# Reshaping an antibody interface on a hemerythrin-like protein

Target, a hemerythrin-like domain-containing protein from Pseudomonadota: MLAACHERVERMLALQAKLQQYLLDKGCDEPARQAARDVMRYFDLAAPLHHQDEELHVFPPLLAGPDAALRELAGRLAQDHRQMEVAWIEARRTLQAIADSLDSGWTPLTPEQTAALDEFAALYRRHLDDENNSAYPAAQATLLPEAVQAMSEDMMQRRGVAPKTQEPQAGAVLKAKYAP

Starting antibody Fv: VH: EVQLQESGPSLVKPSQTLSLTCSVTGDSITGGWWSWIRKFPGNKLEYMGYINYTGVTLYHPSLKSRISITRDTSKNQHYLQLSSVTTEDTATYYCANLPLPYWGEGTLVTVSA VL: DIVLTQSPATLSVTPGDSVSLSCRASQSIFNMLHWYQQKSHESPRLLIKYANTLESGIPSRFSGSGSGTDFTLSINSVETEDFGMYFCQQSILVFYTFGGGTKLEIK

Modelled complex:
Amino acid sequence: MLAACHERVERMLALQAKLQQYLLDKGCDEPARQAARDVMRYFDLAAPLHHQDEELHVFPPLLAGPDAALRELAGRLAQDHRQMEVAWIEARRTLQAIADSLDSGWTPLTPEQTAALDEFAALYRRHLDDENNSAYPAAQATLLPEAVQAMSEDMMQRRGVAPKTQEPQAGAVLKAKYAP
Amino acid sequence: EVQLQESGPSLVKPSQTLSLTCSVTGDSITGGWWSWIRKFPGNKLEYMGYINYTGVTLYHPSLKSRISITRDTSKNQHYLQLSSVTTEDTATYYCANLPLPYWGEGTLVTVSA
Amino acid sequence: DIVLTQSPATLSVTPGDSVSLSCRASQSIFNMLHWYQQKSHESPRLLIKYANTLESGIPSRFSGSGSGTDFTLSINSVETEDFGMYFCQQSILVFYTFGGGTKLEIK
């Protein structure tokens, strides 16, 4: 469930990288503007909800647990979220400028604009590696079935997906809207 | 420089909805994270929730059924609504940006029959 | 929730004294602890961020120390404008929590 969200983040970061190359090769046209909007839509809505999932359900048991290395990791990952939020604000400004541009008079991204996109992507990739390889396996080993159920229900509620009367399904959470 | 100012009624009757406005100057609310905090008599502070620059909200579980935080980006304002108030909701209400370096001056709201 | 316990509740001093205020967390919050001053009828004012980093514009007589669960705000040679409330706040996890405060008052 949470790992499937990471795969989506990777695909959207790949779309951002393709957009950067596309702008160099083709300039800014409607496909480029649409790619910028798609990246913004994903990171505006799905990414903040994903950070909430981790701060509500994944990091707390690690921070409260007995393993000092896992406590340190969870502390760094929580701090990363603050940095990633700031980095997204800057990256988003560049993506918004692309989405608002006209075909005529396009100029290449400035070094500052390129850096904002690159820094955002780099922060995310390192952060995801630590979560996938260490934090998620450790949290999964410590969470009781009731906590997993409560997590699933909370994730659906915050995304505006009504809880179902039958057993939760991973597919239902993955189908939660990422665009309004 | 970012400045925040709370406004709204200073007296609300039990069972009504408390409604407050935070006006932000010096930055766009589309560029930050904006929260509500309240200070009870006796100086206890409670973090109520936030709305981020993309409109995603998070509410403290103890308030979840009663709280709503919304925004109007054209007015550079965000709003708190707290429904079904009781005298225990009497507090000074603050708006603030995250990670909380800038706070409003606060507005006292008294809930009394 | 992460509980922050501040002590003492009230500290009475003479201008020129040096003082220390304590904040203890119920679990490790690493360096994710911030200190505020609030005078009557004013907005809270950030003094120290991340346990020991002085906020821009804050006098150097303020300093912070500690990590993990035990944190200290120190004021070297208290001045008359320093009297008021001081509270700590953690930011390691949503929902942020606050200490109960220490009132610094004139003796």
């Amino acid at each position: 469930m949470l790992a499937a969200c990471h795969e989506r983040v990777e695909r959207m970061l790949a779309l951002q990288a393709k957009l950067q190359q596309y702008l160099l090769d083709k300039g800014c046209d409607e496909p480029a503007r649409q790619a910028a909007r798609d990246v913004m839509r994903y990171f505006d809505l799905a990414a903040p909800l994903h950070h909430q999932d981790e701060e509500l359900h994944v990091f707390p048991p690690l921070l409260a647990g007995p393993d000092a290395a896992l406590r340190e990791l969870a502390g760094r990952l929580a701090q990363d979220h603050r940095q990633m939020e700031v980095a997204w604000i800057e990256a988003r400004r560049t993506l918004q400028a692309i989405a608002d541009s006209l075909d005529s008079g396009w100029t290449p991204l400035t070094p500052e604009q390129t850096a904002a996109l690159d820094e955002f992507a780099a922060l995310y990739r390192r952060h995801l590696d630590d979560e996938n390889n260490s934090a998620y396996p450790a949290a999964q080993a410590t969470l009781l079935p009731e906590a997993v159920q409560a997590m699933s229900e909370d994730m659906m509620q915050r995304r505006g997906v009504a809880p179902k009367t039958q057993e939760p399904q991973a597919g239902a959470v993955l189908k939660a809207k990422y665009a309004p | 420089e970012v400045q925040l100012q709370e406004s709204g009624p200073s007296l609300v009757k039990p069972s009504q909805t408390l409604s407050l406005t935070c006006s932000v100057t010096g930055d766009s609310i589309t560029g930050g994270w904006w929260s509500w905090i309240r200070k009870f008599p006796g100086n206890k502070l409670e973090y109520m929730g936030y709305i981020n620059y993309t409109g995603v909200t998070l509410y403290h579980p103890s308030l979840k059924s009663r709280i709503s935080i919304t925004r109007d980006t054209s007015k550079n304002q965000h709003y708190l609504q707290l429904s079904s108030v009781t005298t225990e909701d009497t507090a000074t209400y603050y708006c603030a940006n995250l990670p909380l370096p800038y706070w409003g001056e606060g507005t006292l709201v008294t809930v009394s029959a | 929730d992460i509980v922050l316990t501040q002590s003492p509740a009230t500290l009475s001093v003479t201008p020129g004294d040096s003082v220390s205020l304590s904040c203890r967390a119920s679990q490790s919050i690493f360096n994710m602890l911030h200190w505020y001053q609030q005078k009557s009828h004013e907005s809270p004012r950030l003094l120290i961020k991340y346990a020991n980093t002085l906020e821009s514009g804050i006098p150097s007589r303020f300093s912070g120390s500690g990590s993990g669960t035990d944190f200290t705000l120190s004021i070297n040679s208290v001045e008359t404008e320093d009297f008021g409330m001081y509270f700590c706040q953690q930011s390691i996890l949503v929902f942020y929590t606050f200490g109960g405060g220490t009132k610094l008052e004139i003796k």

The site is a helical surface. The heavy chain meets the target's Asp44 to Gln52 stretch, along with Glu85 and Trp88. The light chain lies over Glu55 to Leu63 and Arg71 to Gln79. Antibody residues carry H: or L:, unprefixed residues belong to the target, and numbering is sequential along each chain, not by an antibody scheme.

However plausible they look, all structures and binding effects here are computed, not measured. Each variant is built on the parent, the best design so far, and compared with it.

## The light-chain loops and the Gln52 patch

Binding with L:p.Phe30Asn and L:p.Ile92His is predicted to worsen sharply. In the parent, L:Phe30 of CDR-L1 rests on Leu63, Arg71, Glu72 and Gly75, while L:Ile92 of CDR-L3 grazes Leu63, Gly75 and Ala78. Making both polar may leave this partly greasy patch poorly covered, but the variant has no reliable pose to inspect. The parent stays.

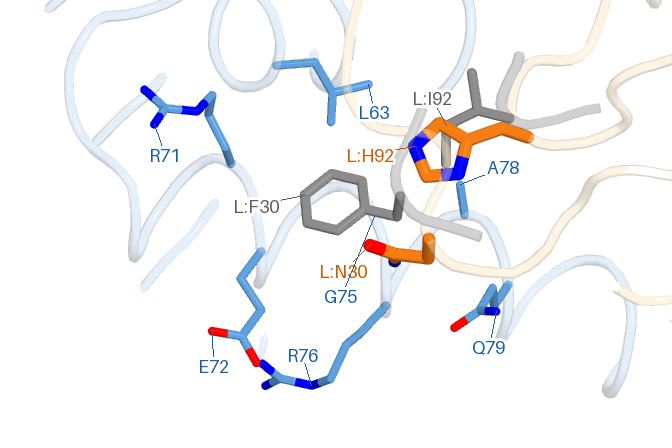
L:p.Phe30Asn and L:p.Ile92His near Leu63, Glu72 and Gly75, with old side chains in gray, new ones in orange and target residues in blue. The close-ups each come from a single predicted structure, whose polar contacts are dashed; some don't hold up in repeat predictions, and the text doesn't count them.

What H:p.Leu58Asp and L:p.Leu93Ile do, basically, is cut predicted binding steeply. H:Leu58 in CDR-H2 lies against Gln52, and L:Leu93 in CDR-L3 against Glu55, Pro60 and Leu63. Aspartate brings a charge to a packing position, and isoleucine branches closer to the backbone. Either could spoil the fit; no trustworthy pose emerges, and both are dropped.

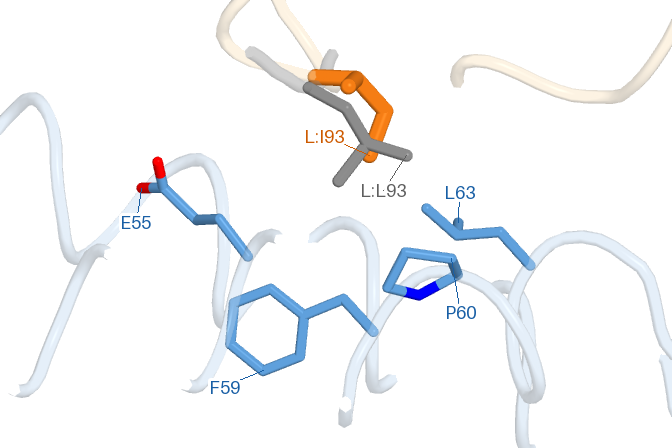
L:p.Leu93Ile beside Glu55, Pro60 and Leu63.

The L:p.Phe30Asn and L:p.Tyr96Ala variant is expected to lose much of its affinity. It gives up the same CDR-L1 ring, plus a CDR-L3 tyrosine that only brushes Arg82, and again its placement is uncertain. Asparagine at L:30 is a suspect, but it is never tested alone. The parent stands.

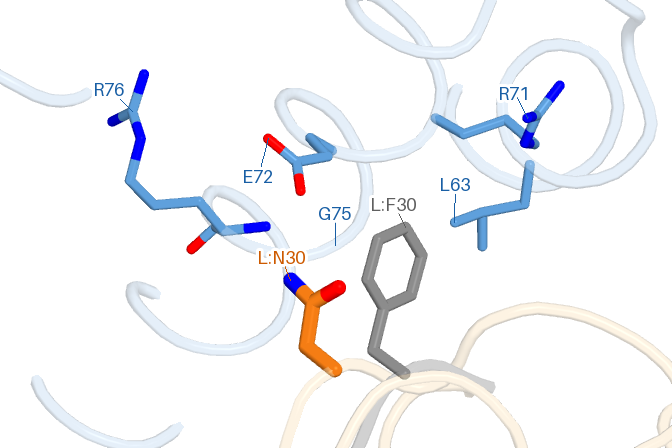
L:p.Phe30Asn among Leu63, Arg71, Glu72 and Gly75.

## Glu85 and the middle of the site

Binding with H:p.Trp33Tyr and H:p.Pro99Asn improves in the prediction. In CDR-H1, tyrosine packs on Glu85 as tryptophan did. In CDR-H3, proline had no steady contact, whereas H:Asn99 packs on Glu85 and hydrogen-bonds to it. An amide donor suits a carboxylate, which may explain the gain, though the swaps are not separated.

Elsewhere, H:Asn52 gains a hydrogen bond to the Asp44 backbone, H:Tyr53 trades its bond to Trp88 for packing on Arg92, and L:Phe30 exchanges Arg71 for Arg76. This variant becomes the parent.

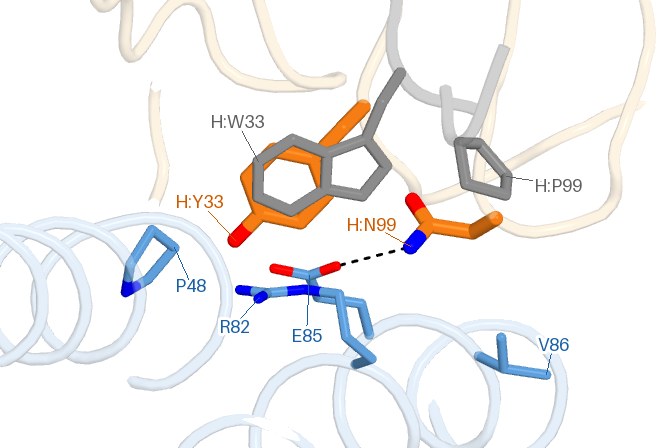
H:p.Trp33Tyr and H:p.Pro99Asn around Pro48, Arg82 and Glu85.

What H:p.Asn52Thr, L:p.Met32Leu and L:p.Val94Pro do is boost predicted binding. H:Thr52 in CDR-H2 gives up the Asp44 bond and packs on Pro48, while H:Thr30 gains a hydrogen bond to Arg92. L:Leu32 in CDR-L1 keeps methionine's contacts with Ala78 and Gln79. L:Pro94 still lies on Glu55, without valine's backbone bond to it or its contact with Leu56. Leucine and proline are less flexible than the residues they replace, so the loops may pay less to settle into place. All three swaps carry forward.

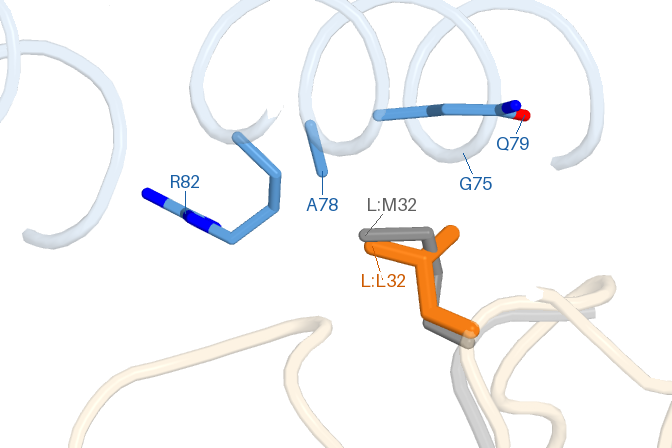
L:p.Met32Leu facing Ala78, Gln79 and Arg82.

The H:p.Leu58Gln and L:p.Leu93Met variant is predicted to lose affinity heavily. H:Gln58 has no steady contact where leucine packed on Gln52. L:Met93 leaves Pro60 and Leu63 and merely skims Gln52, Arg82 and Glu85. The antibody shifts, breaking the bonds from H:Tyr50 to Gln52 and H:Thr30 to Arg92. One or both leucines probably help seat it, and both are retained.

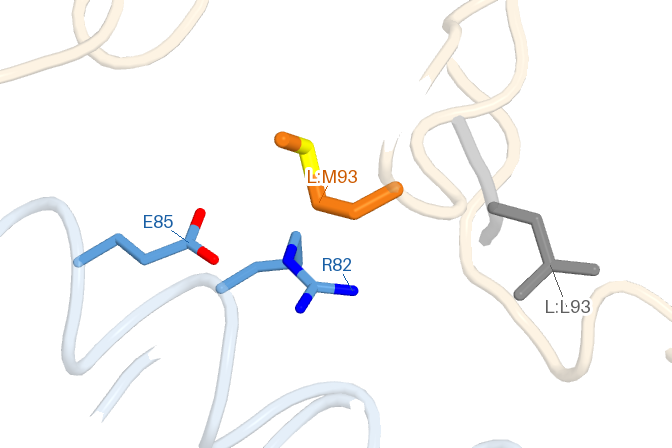
L:p.Leu93Met near Arg82 and Glu85, with the old binder laid onto the new pose.

## CDR-H1 and CDR-H2

Binding with H:p.Tyr53Ser and H:p.Val56Thr worsens greatly in the model. Both sit in CDR-H2, where the tyrosine leans on Arg92 and the valine nestles against Leu45, Pro48 and Leu49. Threonine has valine's shape but would push a hydroxyl into that nonpolar patch, a plausible cost. With no dependable pose, this remains inference. Neither swap is kept.

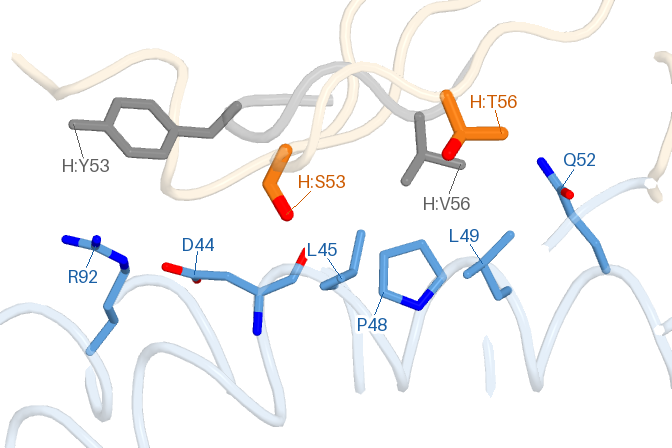
H:p.Val56Thr and H:p.Tyr53Ser near Leu45, Pro48, Leu49 and Arg92, with the variant laid onto the earlier design's pose.

What H:p.Ile29Tyr, H:p.Trp33Tyr's successor H:p.Tyr33Met, and L:p.Asn31Gly do is reduce predicted binding. In CDR-H1, H:Tyr29 loses isoleucine's faint touch on Arg93, and H:Met33 keeps Glu85 but loses Pro48. In CDR-L1, glycine removes the hydrogen bond to Gln79. New packing by L:Phe30 and L:Ser91 apparently fails to compensate, so the parent stays.

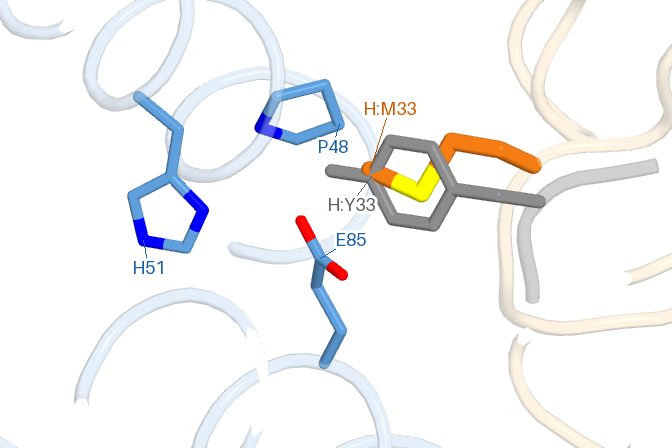
H:p.Tyr33Met beside Pro48, His51 and Glu85.

The H:p.Thr54Gly and L:p.Asn52Thr variant is expected to gain affinity. H:Thr54 packed on Asp44 and hydrogen-bonded to its backbone, while glycine only grazes Asp44 and Leu45. L:52, in CDR-L2, makes no steady contact before or after. The contacts do not explain the gain, although glycine might let CDR-H2 turn with less strain. This is the new parent.

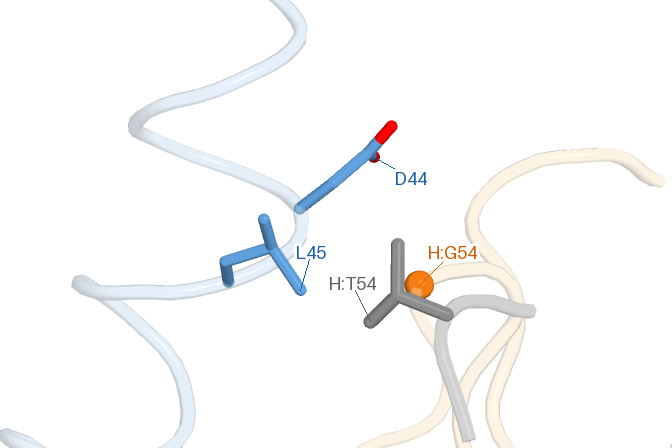
H:p.Thr54Gly next to Asp44 and Leu45.

Binding with H:p.Gly31Asp and L:p.Ser91Gly is computed to fall sharply. H:Gly31 in CDR-H1 sits lightly against Trp88, Ile89 and Arg92. Aspartate packs on Arg92 without forming a salt bridge, and the existing bridge from H:Asp27 to Arg93 disappears. L:Gly91 in CDR-L3 preserves the backbone bond to Arg82. A side chain at H:31 may disturb its loop, or glycine may loosen CDR-L3. Both swaps are discarded.

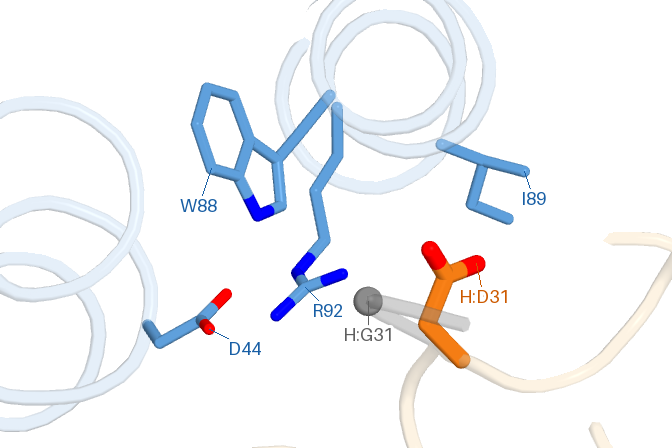
H:p.Gly31Asp near Trp88, Ile89 and Arg92.

## The helix from Gln79 to Arg93

What H:p.Leu58Thr and H:p.Leu100Trp do is lower predicted binding. H:Thr58 replaces packing on Gln52 with a hydrogen bond, and H:Trp100 in CDR-H3 packs on Ile89 as leucine already did. The bond from L:Asn31 to Gln79 is lost. A new hydrogen bond need not be a net gain, since both partners must first shed water. The parent is unchanged.

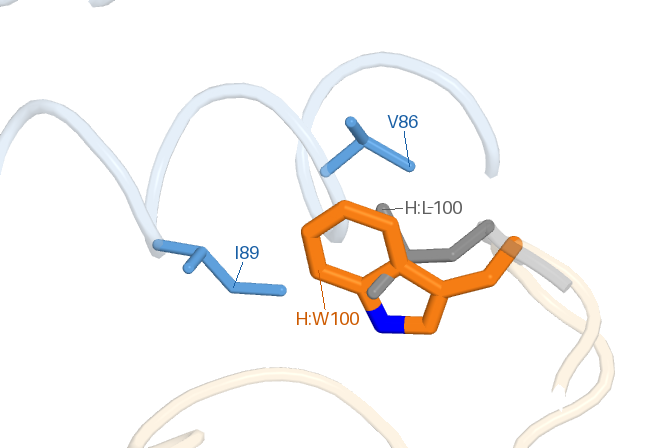
H:p.Leu100Trp against Val86 and Ile89.

The L:p.Ser28Ile, L:p.Leu32Trp and L:p.Ser91Trp variant loses affinity in the prediction. L:Ile28, in CDR-L1, only brushes Leu63 and Arg71. L:Trp32 exchanges Ala78 for Arg82, and L:Trp91 packs on Arg82 in place of the backbone bond. Gln79 loses its contacts with L:Asn31 and L:Tyr50. Aromatic rings often pair well with arginine, but these may crowd out a polar network. None is kept.

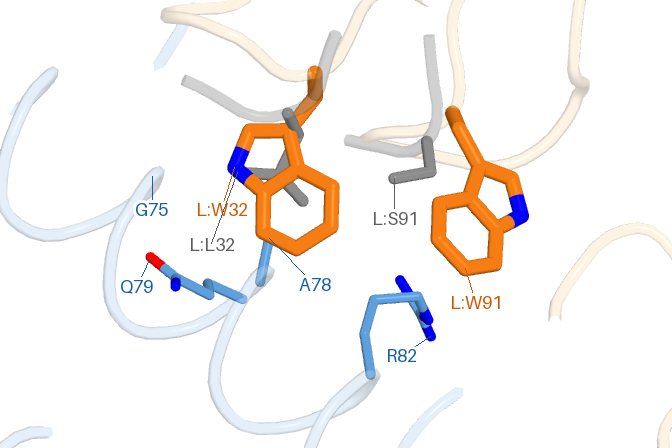
L:p.Leu32Trp and L:p.Ser91Trp around Ala78, Gln79 and Arg82.

Binding with H:p.Ser28Pro and H:p.Tyr53Arg is predicted to worsen severely, leaving no credible pose. The parent's H:Ser28, in CDR-H1, bonds to Arg93 through its backbone, which proline could distort. Arginine at H:53 would put a positive charge where tyrosine lies on Arg92, inviting repulsion. The parent remains.

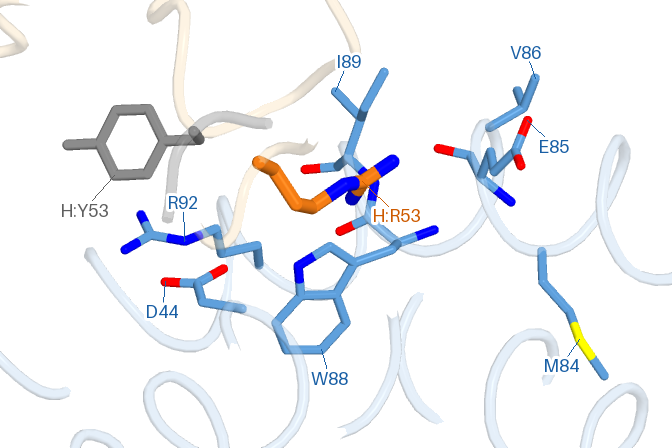
H:p.Tyr53Arg near Trp88, Ile89 and Arg92, with the variant laid onto the earlier design's pose.

What H:p.Gly31Tyr, H:p.Gly32Glu and L:p.Ile92Trp do, basically, is reduce predicted binding drastically. Both CDR-H1 glycines skim Ile89, yet their replacements make no steady contact. L:Trp92 packs on Ala78 and Arg82 rather than Leu63, and the antibody takes a different pose. The original arrangement probably lacks room for this much bulk, and the swaps are set aside.

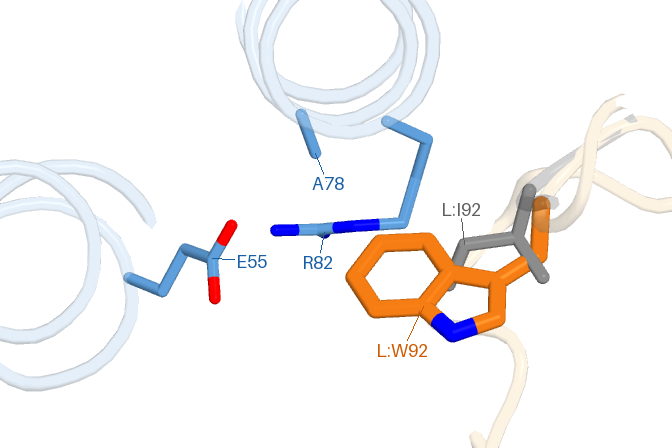
L:p.Ile92Trp near Ala78 and Arg82, with the old binder laid onto the new pose.

## The edges of the site

The H:p.Gly54Tyr and H:p.Val56Tyr variant is expected to lose a great deal of affinity. H:Tyr54 packs on Asp44 and Leu45 and bonds to the Asp44 backbone. H:Tyr56, however, abandons Leu45, Pro48 and Leu49 for Pro163, and H:Thr57 and H:Leu58 lose hold of Gln52. The rings seem to pry CDR-H2 from its seat, so the parent stays.

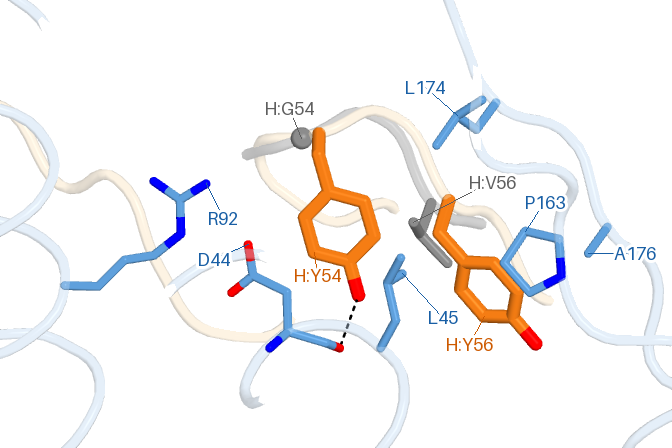
H:p.Val56Tyr and H:p.Gly54Tyr near Asp44, Leu45 and Pro163, with the old binder laid onto the new pose.

Binding with H:p.Ile29Asp and L:p.Phe30Thr roughly holds in the model. H:Asp29 packs on Ile89 as isoleucine did, though the H:Asp27 salt bridge goes. L:Thr30 keeps Glu72 and Gly75 but loses Arg76. A ring at L:30 thus appears dispensable in this parent, and the earlier losses with asparagine may reflect its polarity or the accompanying swaps. With no clear gain, the parent stands.

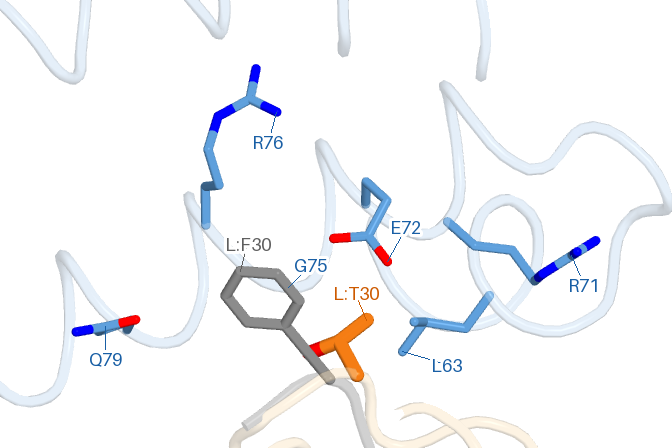
L:p.Phe30Thr beside Glu72, Gly75 and Arg76.

What H:p.Asp27Glu and H:p.Tyr53Gln do is leave predicted binding about where it was. H:Glu27 in CDR-H1 maintains the salt bridge to Arg93, and H:Gln53 packs on Asp44 instead of Arg92. A long, neutral side chain seems acceptable at H:53, unlike serine or arginine in their respective pairings. The parent is retained.

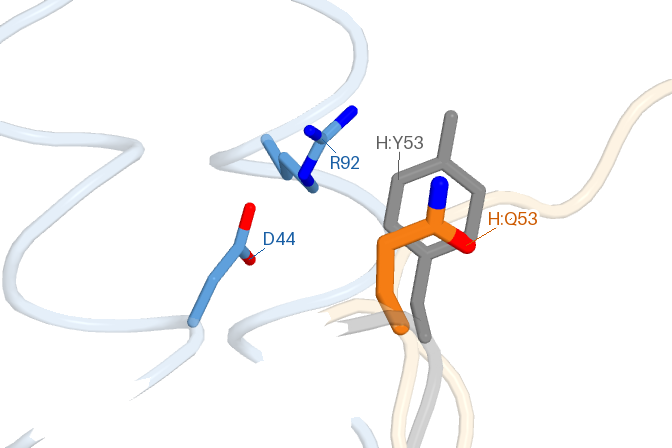
H:p.Tyr53Gln with Asp44 and Arg92.

## What the target asks of a binder

The best design carries H:p.Trp33Tyr, H:p.Asn52Thr, H:p.Thr54Gly, H:p.Pro99Asn, L:p.Met32Leu, L:p.Asn52Thr and L:p.Val94Pro. It is predicted to bind far better than the starting antibody, with a confidently modelled interface.

Its sequence: VH: EVQLQESGPSLVKPSQTLSLTCSVTGDSITGGYWSWIRKFPGNKLEYMGYITYGGVTLYHPSLKSRISITRDTSKNQHYLQLSSVTTEDTATYYCANLNLPYWGEGTLVTVSA VL: DIVLTQSPATLSVTPGDSVSLSCRASQSIFNLLHWYQQKSHESPRLLIKYATTLESGIPSRFSGSGSGTDFTLSINSVETEDFGMYFCQQSILPFYTFGGGTKLEIK

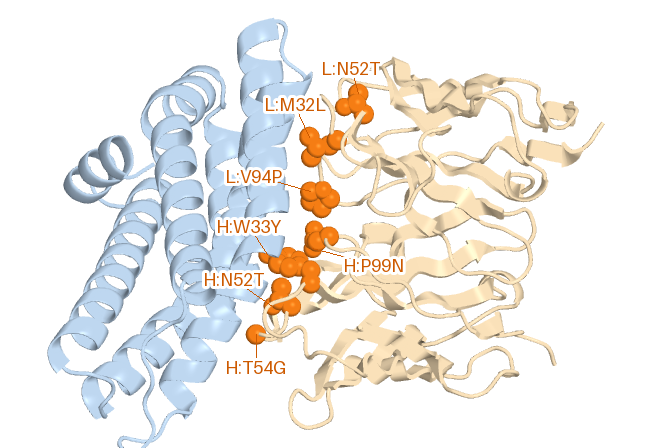
The final complex, with the target in pale blue, the binder in pale orange and side chains that differ from the start as orange spheres.

The predictions favor compact, nonpolar packing: H:Val56 on Leu45, Pro48 and Leu49, H:Leu58 on Gln52, H:Leu100 on Ile89, L:Leu32 on Ala78, and L:Ile92 and L:Leu93 around Leu63 and Pro60. They also favor well-placed polar partners: H:Asn99 beside the H:Tyr33 ring at Glu85, H:Tyr50 and the H:Thr57 backbone at Gln52, L:Asn31 at Gln79, L:Tyr96 and the L:Ser91 backbone at Arg82, and an acid at H:27 for Arg93. Positions H:29, H:53 and L:30 allow some variation.

Because every variant combines swaps, these preferences are inferences. The predictions favor keeping glycine at H:31, H:32 and H:54, and avoiding polar replacements at H:56 and H:58, positive charge facing Arg92, and large rings forced into places that smaller residues already fill.